# Side-chain edits in a minibinder against a bacterial leucine-rich repeat protein

The target is a bacterial leucine-rich repeat domain-containing protein.

Target sequence: MKLWIRRICLTAALLSPAGAPAAAFADQAAAAHEPRAAETAAAEALTRLGIPLQRDPEGVVRWIEADQGQFTDEALARLPALRSLEWLEIGGGRVTPAGLAHLQNATALRRLYIHDIDLGANPLPWLSGLPNLEALALRHTGTDGAVLKHLTSKSLTVLNLSGNPVGDNAMEAVARLRQLEVLALADTKVTGAGIASLEGMPRLNELNIMRCDIRDGDLQSFLSMPNLRIVYAEGTPLGDMAVHGIVQRFPMLAIFR

Starting binder sequence: RRRRADWRALQEIKRMFIEILDMRQQGDEDPDEVLEELFELLDEYEDDEEFRRFKEAIEKYLE

A model of the two together, with the target as the first chain:
Amino acid sequence: MKLWIRRICLTAALLSPAGAPAAAFADQAAAAHEPRAAETAAAEALTRLGIPLQRDPEGVVRWIEADQGQFTDEALARLPALRSLEWLEIGGGRVTPAGLAHLQNATALRRLYIHDIDLGANPLPWLSGLPNLEALALRHTGTDGAVLKHLTSKSLTVLNLSGNPVGDNAMEAVARLRQLEVLALADTKVTGAGIASLEGMPRLNELNIMRCDIRDGDLQSFLSMPNLRIVYAEGTPLGDMAVHGIVQRFPMLAIFR
Amino acid sequence: RRRRADWRALQEIKRMFIEILDMRQQGDEDPDEVLEELFELLDEYEDDEEFRRFKEAIEKYLE
Repeated sequence: MKLWIRRICLTAALLSPAGAPAAAFADQAAAAHEPRAAETAAAEALTRLGIPLQRDPEGVVRWIEADQGQFTDEALARLPALRSLEWLEIGGGRVTPAGLAHLQNATALRRLYIHDIDLGANPLPWLSGLPNLEALALRHTGTDGAVLKHLTSKSLTVLNLSGNPVGDNAMEAVARLRQLEVLALADTKVTGAGIASLEGMPRLNELNIMRCDIRDGDLQSFLSMPNLRIVYAEGTPLGDMAVHGIVQRFPMLAIFR
Repeated sequence: RRRRADWRALQEIKRMFIEILDMRQQGDEDPDEVLEELFELLDEYEDDEEFRRFKEAIEKYLE
């Protein structure tokens, strides 16, 4: 029996039983603790402001998924009291860079998703204060990549800058994030020259370049990323024959068009 | 809402697919049994647009 069959079956078993493997999918990053009075007051204020809160079994707020424009700078000012907040999504709303600066000590954050909010090219320097950050998405925010110099978390493996005026000049800063596993650049100004800056990225396995100007001559850069496996390339000018030729020679590489 | 649980499931399914790609690079035999299991797992989430799109991308890739 081949080793990879056993490994895949074990992985699938972790996905199948809704109850038993829940520990593999559980959000157990932080130790459970009783809510403090300040956390309770902030959670009540956030609820009155229309912010949806999700709590662990001990009543601690750990997750906020607010993608309907619920946030304002007033609501953001309450977040520092939520000391165990590990998952934050902010989609739309009346949010400014000044309001987001309230996140400067949200050290429990592991996943931060901000989208459909005009932040311009503001560098968001408070990102350097998020040591446990594993995933950052800034989608449709207007960033040019100035935030990249403040991404100092050694835990950061997922970066999504899709829908922004990020160009090739930002890709050297992306390449300094040596631990990065997933990079999404859909609907950006990145070209093959920027992708060439990512050559040698040791852990990058998933790349989204949908609707970027990536051409047949740029495909060689993919072969210089030793762990690259999945490329989303819909809406690029890549030709079918060039992609077929690469995939036939390097079948570990899936390029979706 | 199951966004967090669905996200983790999708990442694990993607990890399964990556292991299949690595086996193909090593010249291992056809993983039909494993691909069938992968598609069965994807079909558990058939109402989710992201899972459907990933399934369709894999199907096109295997053509």

All structures and binding effects described here, however plausible, are computed rather than measured.

## Variant 1

The binder edits are Glu12→Asp, Leu21→Ala, Asp22→Glu and Phe54→Tyr. In the starting design, the first parent, Glu12 touches target Thr11, Leu21 lies against target Arg229, Met252 and Ala254, Asp22 pairs with target Arg229, and Phe54 covers target Ile230 and Phe256. Under these edits, predicted binding is far worse. No reliable pose emerges. Lost leucine packing is a plausible cause, but no edit is isolated.

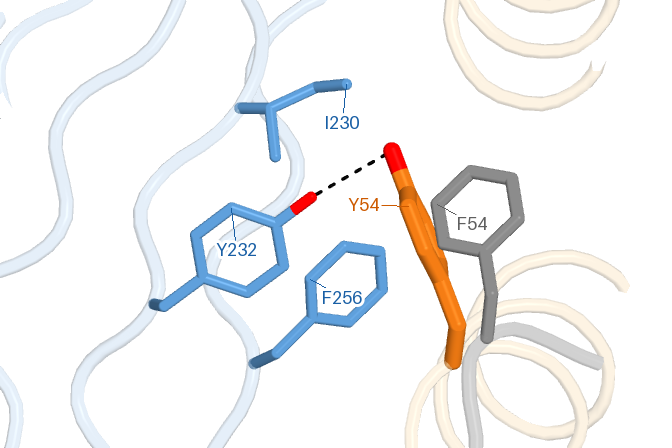
Phe54→Tyr, with the old side chain gray, the new one orange, and target Ile230, Tyr232 and Phe256 blue. Each close-up shows one of several predicted models, with close polar atoms joined by dashes; only those that persist from model to model count as bonds in the text.

## Variant 2

Phe17→Met replaces a ring that rests on target Ile230, Ala254 and Phe256. Engineered into the parent, this edit greatly loosens predicted binding. The binder cannot be placed with confidence. Methionine is also hydrophobic, so the patch probably needs the broad, rigid shape of the ring.

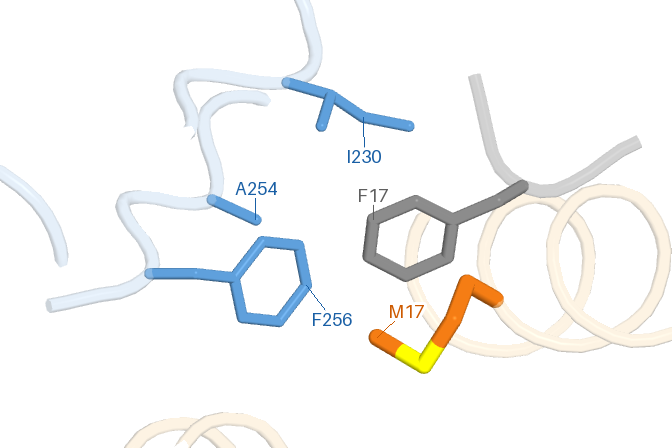
Phe17→Met beside target Ile230, Ala254 and Phe256.

## Variant 3

This variant combines Lys14→Gln, Met16→Lys, Ile18→Val and Glu19→Ala. Lys14 forms a salt bridge with target Glu206 and a hydrogen bond with target Tyr232. Met16 grazes target Ile8, Ile18 meets target Arg229 and Ile230, and Glu19 pairs with target Arg7. The predicted effect on binding is strongly detrimental. The pose is uncertain, and lost charge pairs and reduced hydrophobic bulk may both contribute.

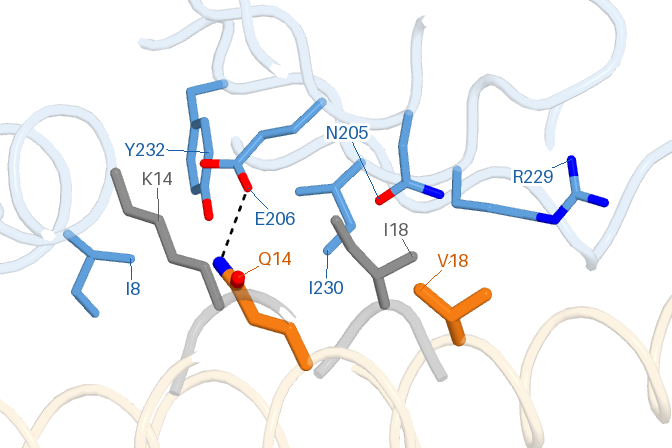
Lys14→Gln and Ile18→Val near target Glu206, Arg229, Ile230 and Tyr232.

## Variant 4

The edits are Arg3→Tyr, Lys14→Val, Leu21→Ile and Lys60→Thr. Arg3 forms salt bridges with target Asp67 and Glu89, Lys14 pairs with target Glu206, Leu21 adjoins target Met252, and Lys60 hydrogen-bonds to the backbone of target Arg257. Under these edits, modelled binding is much worse. No dependable complex results, perhaps because positive charges facing acidic target residues are removed.

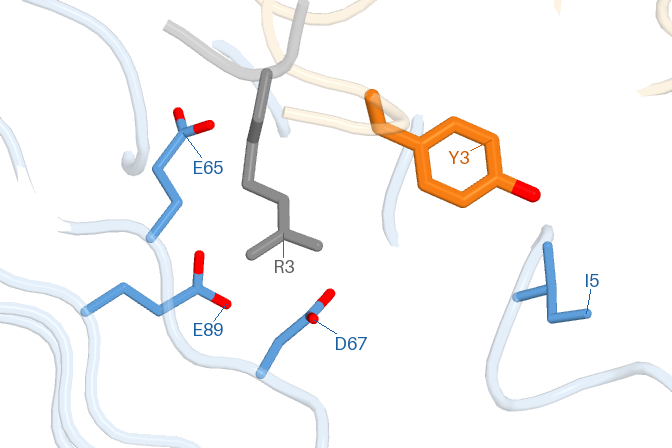
Arg3→Tyr near target Glu65, Asp67 and Glu89.

## Variant 5

Ile13→Trp, Glu19→Gln and Ile20→Leu alter the partner of target Arg7 and two isoleucines without steady target contacts. Built into the parent, they sharply loosen predicted binding. The binding position is unresolved. A bulky tryptophan might disturb the binder's own fold, although the contacts cannot establish this.

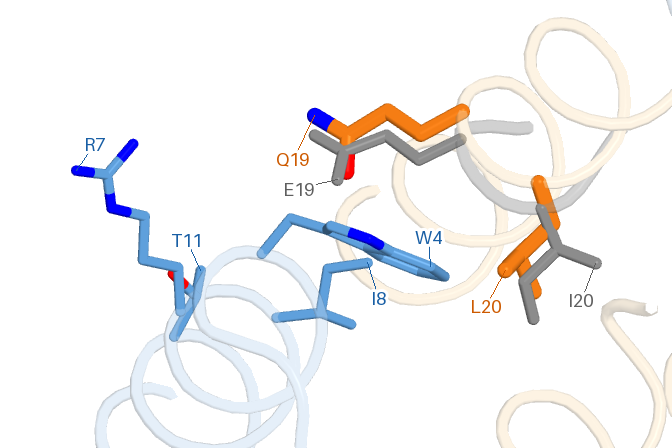
Glu19→Gln and Ile20→Leu near target Trp4, Arg7, Ile8 and Thr11.

## Variant 6

The edits are Glu19→Asp, Met23→Tyr and Glu29→Met. Of the old residues, only Glu19 has a steady partner, target Arg7. The computed effect on binding is detrimental. Asp19 loses the salt bridge and touches target Ile8, while Tyr23 and Met29 both reach target Trp4. Added contacts thus need not improve a design.

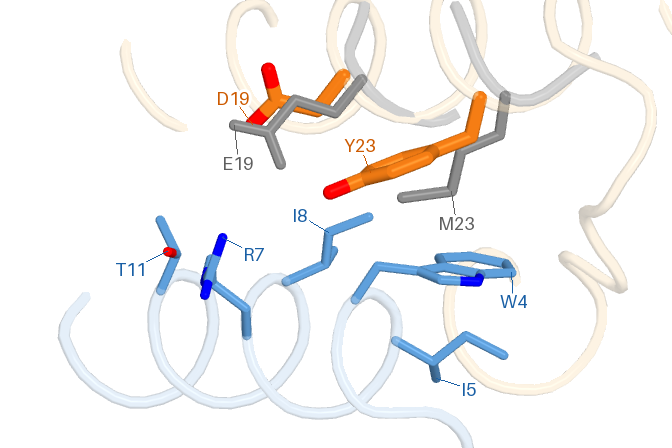
Glu19→Asp and Met23→Tyr near target Trp4, Arg7 and Ile8.

## Variant 7

This variant carries Arg8→Ala, Lys14→Arg, Gln25→Leu and Val34→Ile. Arg8 sits near the similarly charged target Arg111, Lys14 engages target Glu206 and Tyr232, Gln25 touches target Met252, and Val34 touches target Trp4. Under these edits, expected binding is far worse. No convincing pose is found. Arginine may fit the lysine's site poorly despite keeping its charge, but the other edits could equally be responsible.

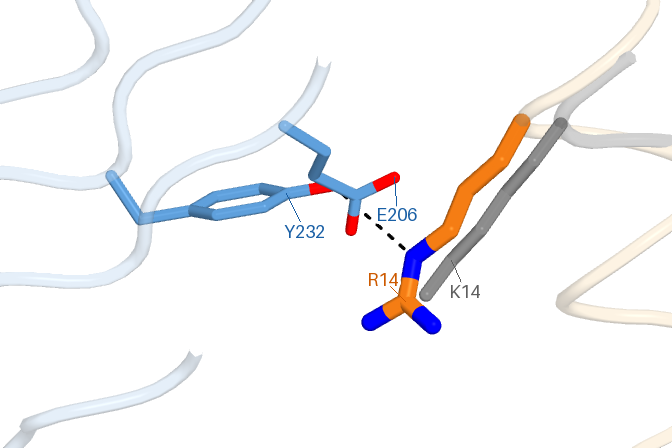
Lys14→Arg beside target Glu206 and Tyr232.

## Variant 8

Glu19→Gln alone removes the charge that pairs with target Arg7. Introduced into the parent, it roughly preserves predicted binding and is not carried forward. The pose shifts, and Gln19 has no lasting target contact. The salt bridge appears dispensable, which implicates one or both isoleucine edits in variant 5.

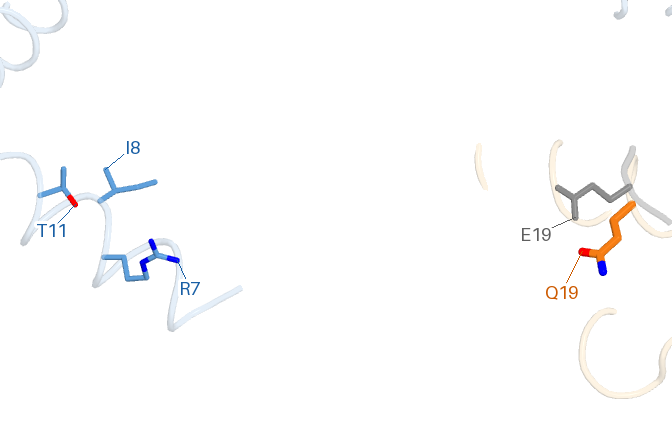
Glu19→Gln near target Arg7, Ile8 and Thr11.

## Variant 9

The edits are Arg4→Ser, Phe17→Leu, Asp22→Ser and Glu37→Asn. Arg4 lies against target Trp63 and Trp87 and hydrogen-bonds to target Gln54. Phe17 covers the target's Ile230 patch, Asp22 pairs with target Arg229, and Glu37 has no steady target partner. The predicted effect on binding is severely detrimental. The complex is poorly defined. Loss of the Phe17 ring is a likely contributor, given variant 2.

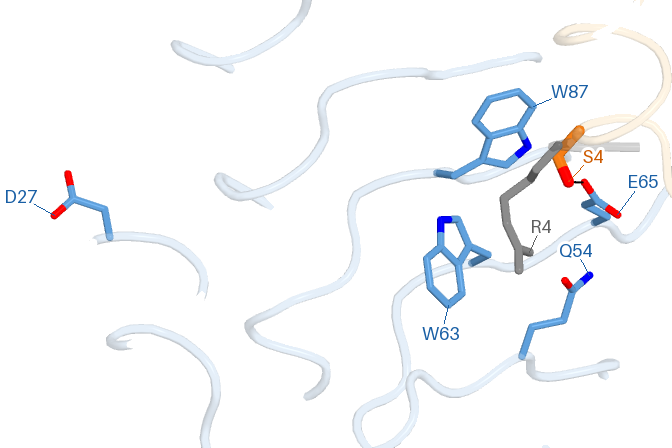
Arg4→Ser near target Gln54, Trp63, Glu65 and Trp87.

## Variant 10

Ala57→Asn enlarges a residue in the binder's third helix that touches target Phe256. Under this edit, predicted binding is better, and the variant becomes the parent. Asn57 still meets Phe256, in a shifted pose. The larger side chain may fit more snugly, but no new partner explains the gain.

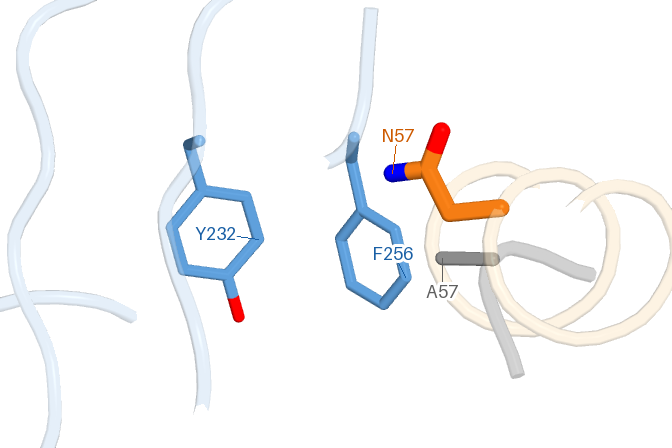
Ala57→Asn beside target Tyr232 and Phe256.

## Variant 11

This variant combines Arg4→Asn, Leu21→Ser, Glu49→Ile and Arg53→Gln. Arg4 engages target Gln54, Trp63 and Trp87, and Leu21 spans target Arg229, Met252 and Ala254. The others lack steady target contacts. Engineered into the parent, the edits greatly loosen modelled binding.

The pose moves. Asn4 keeps both tryptophans and makes a backbone hydrogen bond with target Glu65, but loses Gln54. Ser21 retains only Met252, and binder Tyr61 leaves target Val247. Reduced hydrophobic packing probably contributes.

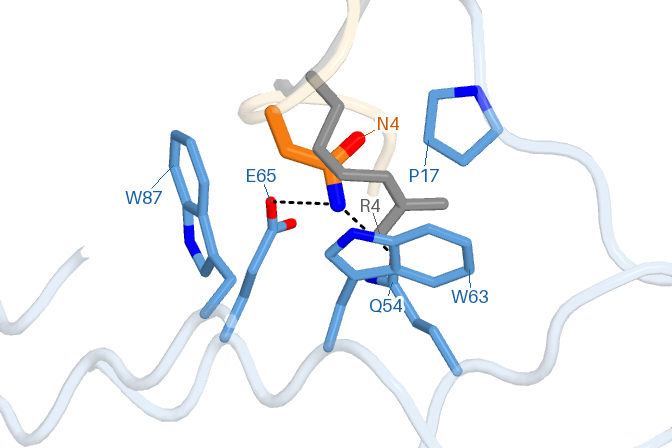
Arg4→Asn near target Gln54, Trp63, Glu65 and Trp87.

## Variant 12

The edits are Arg3→Tyr, Phe17→Arg, Leu21→Phe and Arg53→Tyr. Arg3 pairs with target Asp67 and Glu89, Phe17 and Leu21 share the surface around target Ala254, and Arg53 has no regular target contact. The expected effect on binding is strongly detrimental. The binder has no trustworthy placement, plausibly in part because Arg17 brings a charge to a hydrophobic patch.

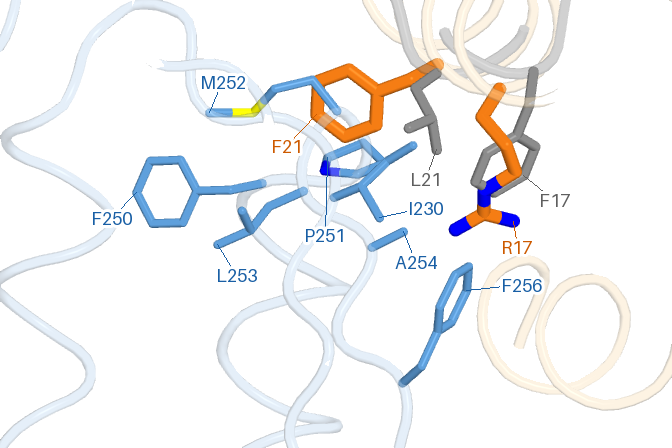
Leu21→Phe and Phe17→Arg, overlaid on the parent's pose, near target Ile230, Met252, Ala254 and Phe256.

## Variant 13

This variant carries Trp7→Tyr, Gln25→Asp, Pro31→Ala and Asn57→Phe. Binder Trp7 rests on target Trp87 and Arg111, Gln25 now hydrogen-bonds to the backbone of target Met252, and Asn57 touches target Phe256. Pro31 has no steady target contact. Under these edits, predicted binding is worse.

In a shifted pose, Tyr7 keeps Trp87 and hydrogen-bonds to Arg111, and Phe57 adds target Tyr232. However, Asp25 loses the backbone bond and binder Arg3 leaves target Glu65, which may outweigh those additions.

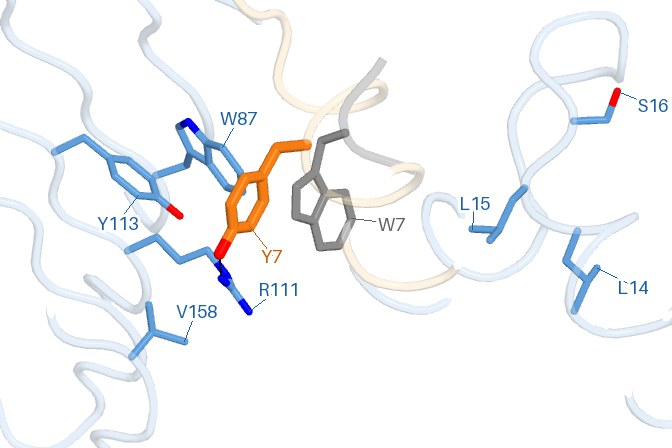
Trp7→Tyr near target Trp87, Arg111 and Tyr113.

## Variant 14

The edits are Arg1→His, Trp7→Arg and Gln11→Glu. Arg1 brushes target Glu65, Trp7 lies on target Trp87 and Arg111, and Gln11 has no stable target partner. Built into the parent, they tighten predicted binding, and all are carried forward.

The pose adjusts. Binder Arg7 lies against target Trp87 and Tyr113 and forms a salt bridge with target Glu89, while Glu11 pairs with target Arg111. Better charge matching probably explains the gain, although no edit can be credited alone.

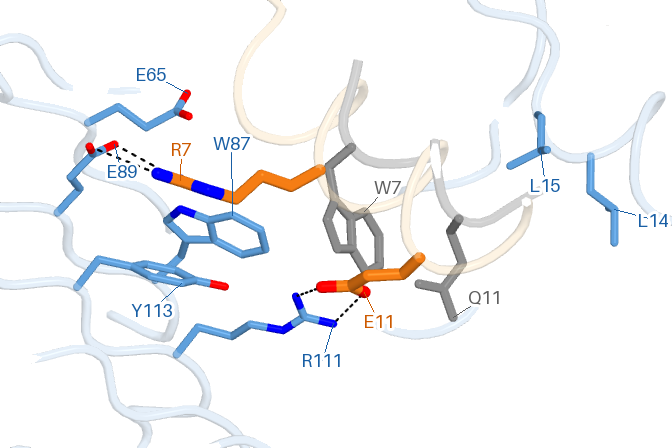
Trp7→Arg and Gln11→Glu near target Trp87, Glu89, Arg111 and Tyr113.

## Variant 15

This variant combines Glu11→Phe, Leu21→Arg, Leu41→Gly and Tyr45→Phe. Glu11 pairs with target Arg111, Leu21 meets target Arg229, Met252 and Ala254, Leu41 touches target Ala12, and Tyr45 grazes target Leu15. The computed effect on binding is highly detrimental. No clear pose remains. Possible causes include the lost salt bridge, repulsion between Arg21 and target Arg229, and glycine destabilizing the binder's second helix.

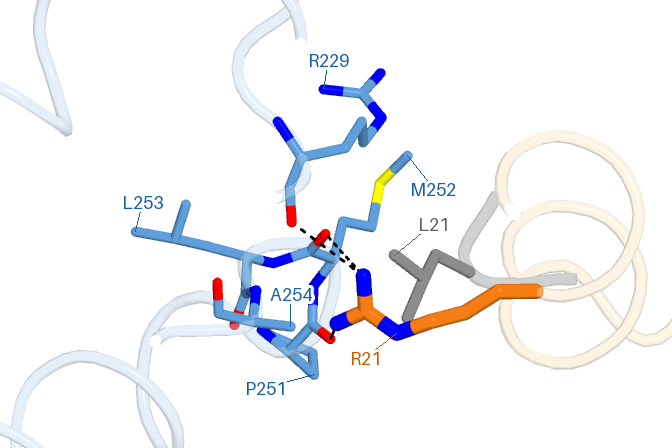
Leu21→Arg near target Arg229, Met252 and Ala254.

## Variant 16

The edits are Glu11→Lys, Met23→Lys and Glu33→Asp. In this parent, Glu11 pairs with target Arg111, Met23 touches target Trp4, and Glu33 skims target Ile5. Under these edits, predicted binding is essentially unaffected, and the parent is retained.

Lys11 sits near the positive Arg111, and binder Arg7 loses its bridge to target Glu89. The shifted pose may compensate, as Lys14 reaches target Ile230 and Gln25 bonds to the backbone of target Met252. Neither salt bridge from variant 14 therefore seems essential.

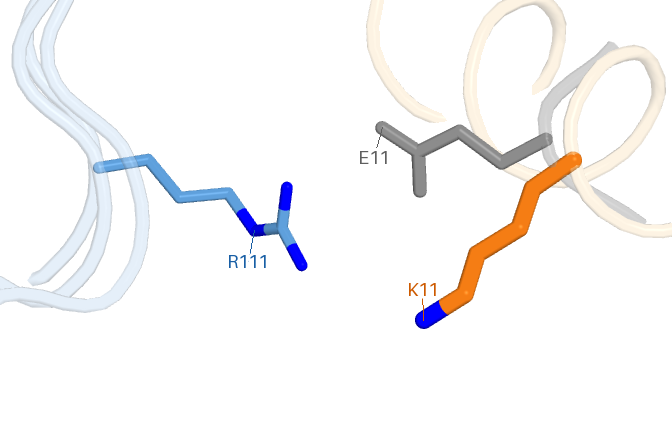
Glu11→Lys beside target Arg111.

## Variant 17

This variant carries Arg8→Leu, Gln25→Ala, Tyr61→His and Glu63→Gly. Arg8 now touches target Trp87, Gln25 touches target Met252, and Glu63 has no steady target contact. Tyr61 covers target Val247, Ala254 and Phe256 and hydrogen-bonds to the backbone of target Pro251. Engineered into the parent, the edits tighten predicted binding and are kept.

Leu8 retains Trp87, Ala25 meets both Pro251 and Met252, and His61 keeps the packing without the hydrogen bond. Nonpolar residues at binder positions 8 and 25 may suit these hydrophobic neighbors, but the individual contributions are unresolved.

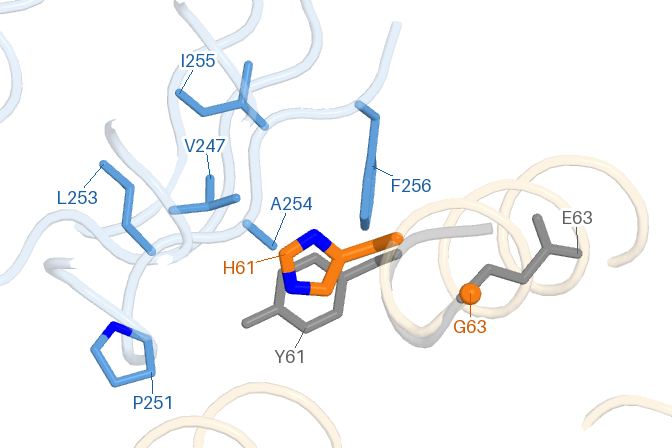
Tyr61→His and Glu63→Gly near target Val247, Pro251, Ala254 and Phe256.

## Final design and target preferences

Variant 17 is the best design and is predicted to bind far better than the start. It carries Arg1→His, Trp7→Arg, Arg8→Leu, Gln11→Glu, Gln25→Ala, Ala57→Asn, Tyr61→His and Glu63→Gly.

Final binder sequence: HRRRADRLALEEIKRMFIEILDMRAQGDEDPDEVLEELFELLDEYEDDEEFRRFKENIEKHLG

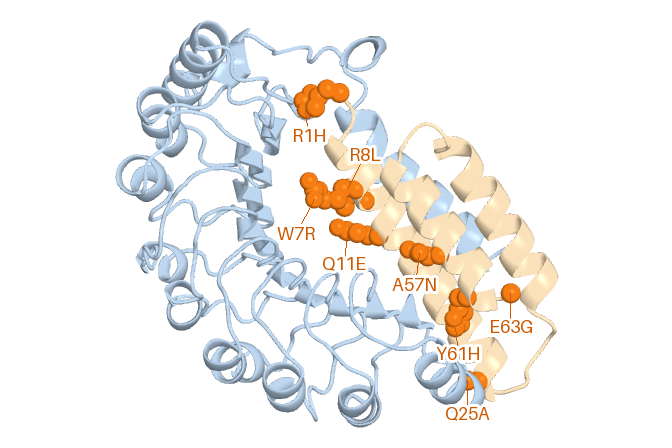
The final complex, with the target pale blue, the binder pale orange and side chains that differ from the start as orange spheres.

The predictions favor hydrophobic coverage of target Ile230, Met252, Ala254 and Phe256 by binder Phe17, Ile18, Leu21 and Phe54, bordered by a small Ala25, Asn57 and a ring at position 61. Single edits support phenylalanine over methionine at 17 and asparagine over alanine at 57. The other preferences rest on contacts and combined edits.

Along the binder's first helix, the predictions favor complementary charges: Arg3, Arg7 and Lys14 opposite target Asp67, Glu89 and Glu206, and Glu11 and Asp22 opposite target Arg111 and Arg229. The bridges from binder positions 7, 11 and 19 appear negotiable. Binder Arg4, Arg7 and Leu8 also cover target Trp87.

The predictions disfavor replacing binder Phe17. With less certainty, they also argue against changing Leu21 or Lys14, shortening Arg4, or altering Ile13 and Ile20 together.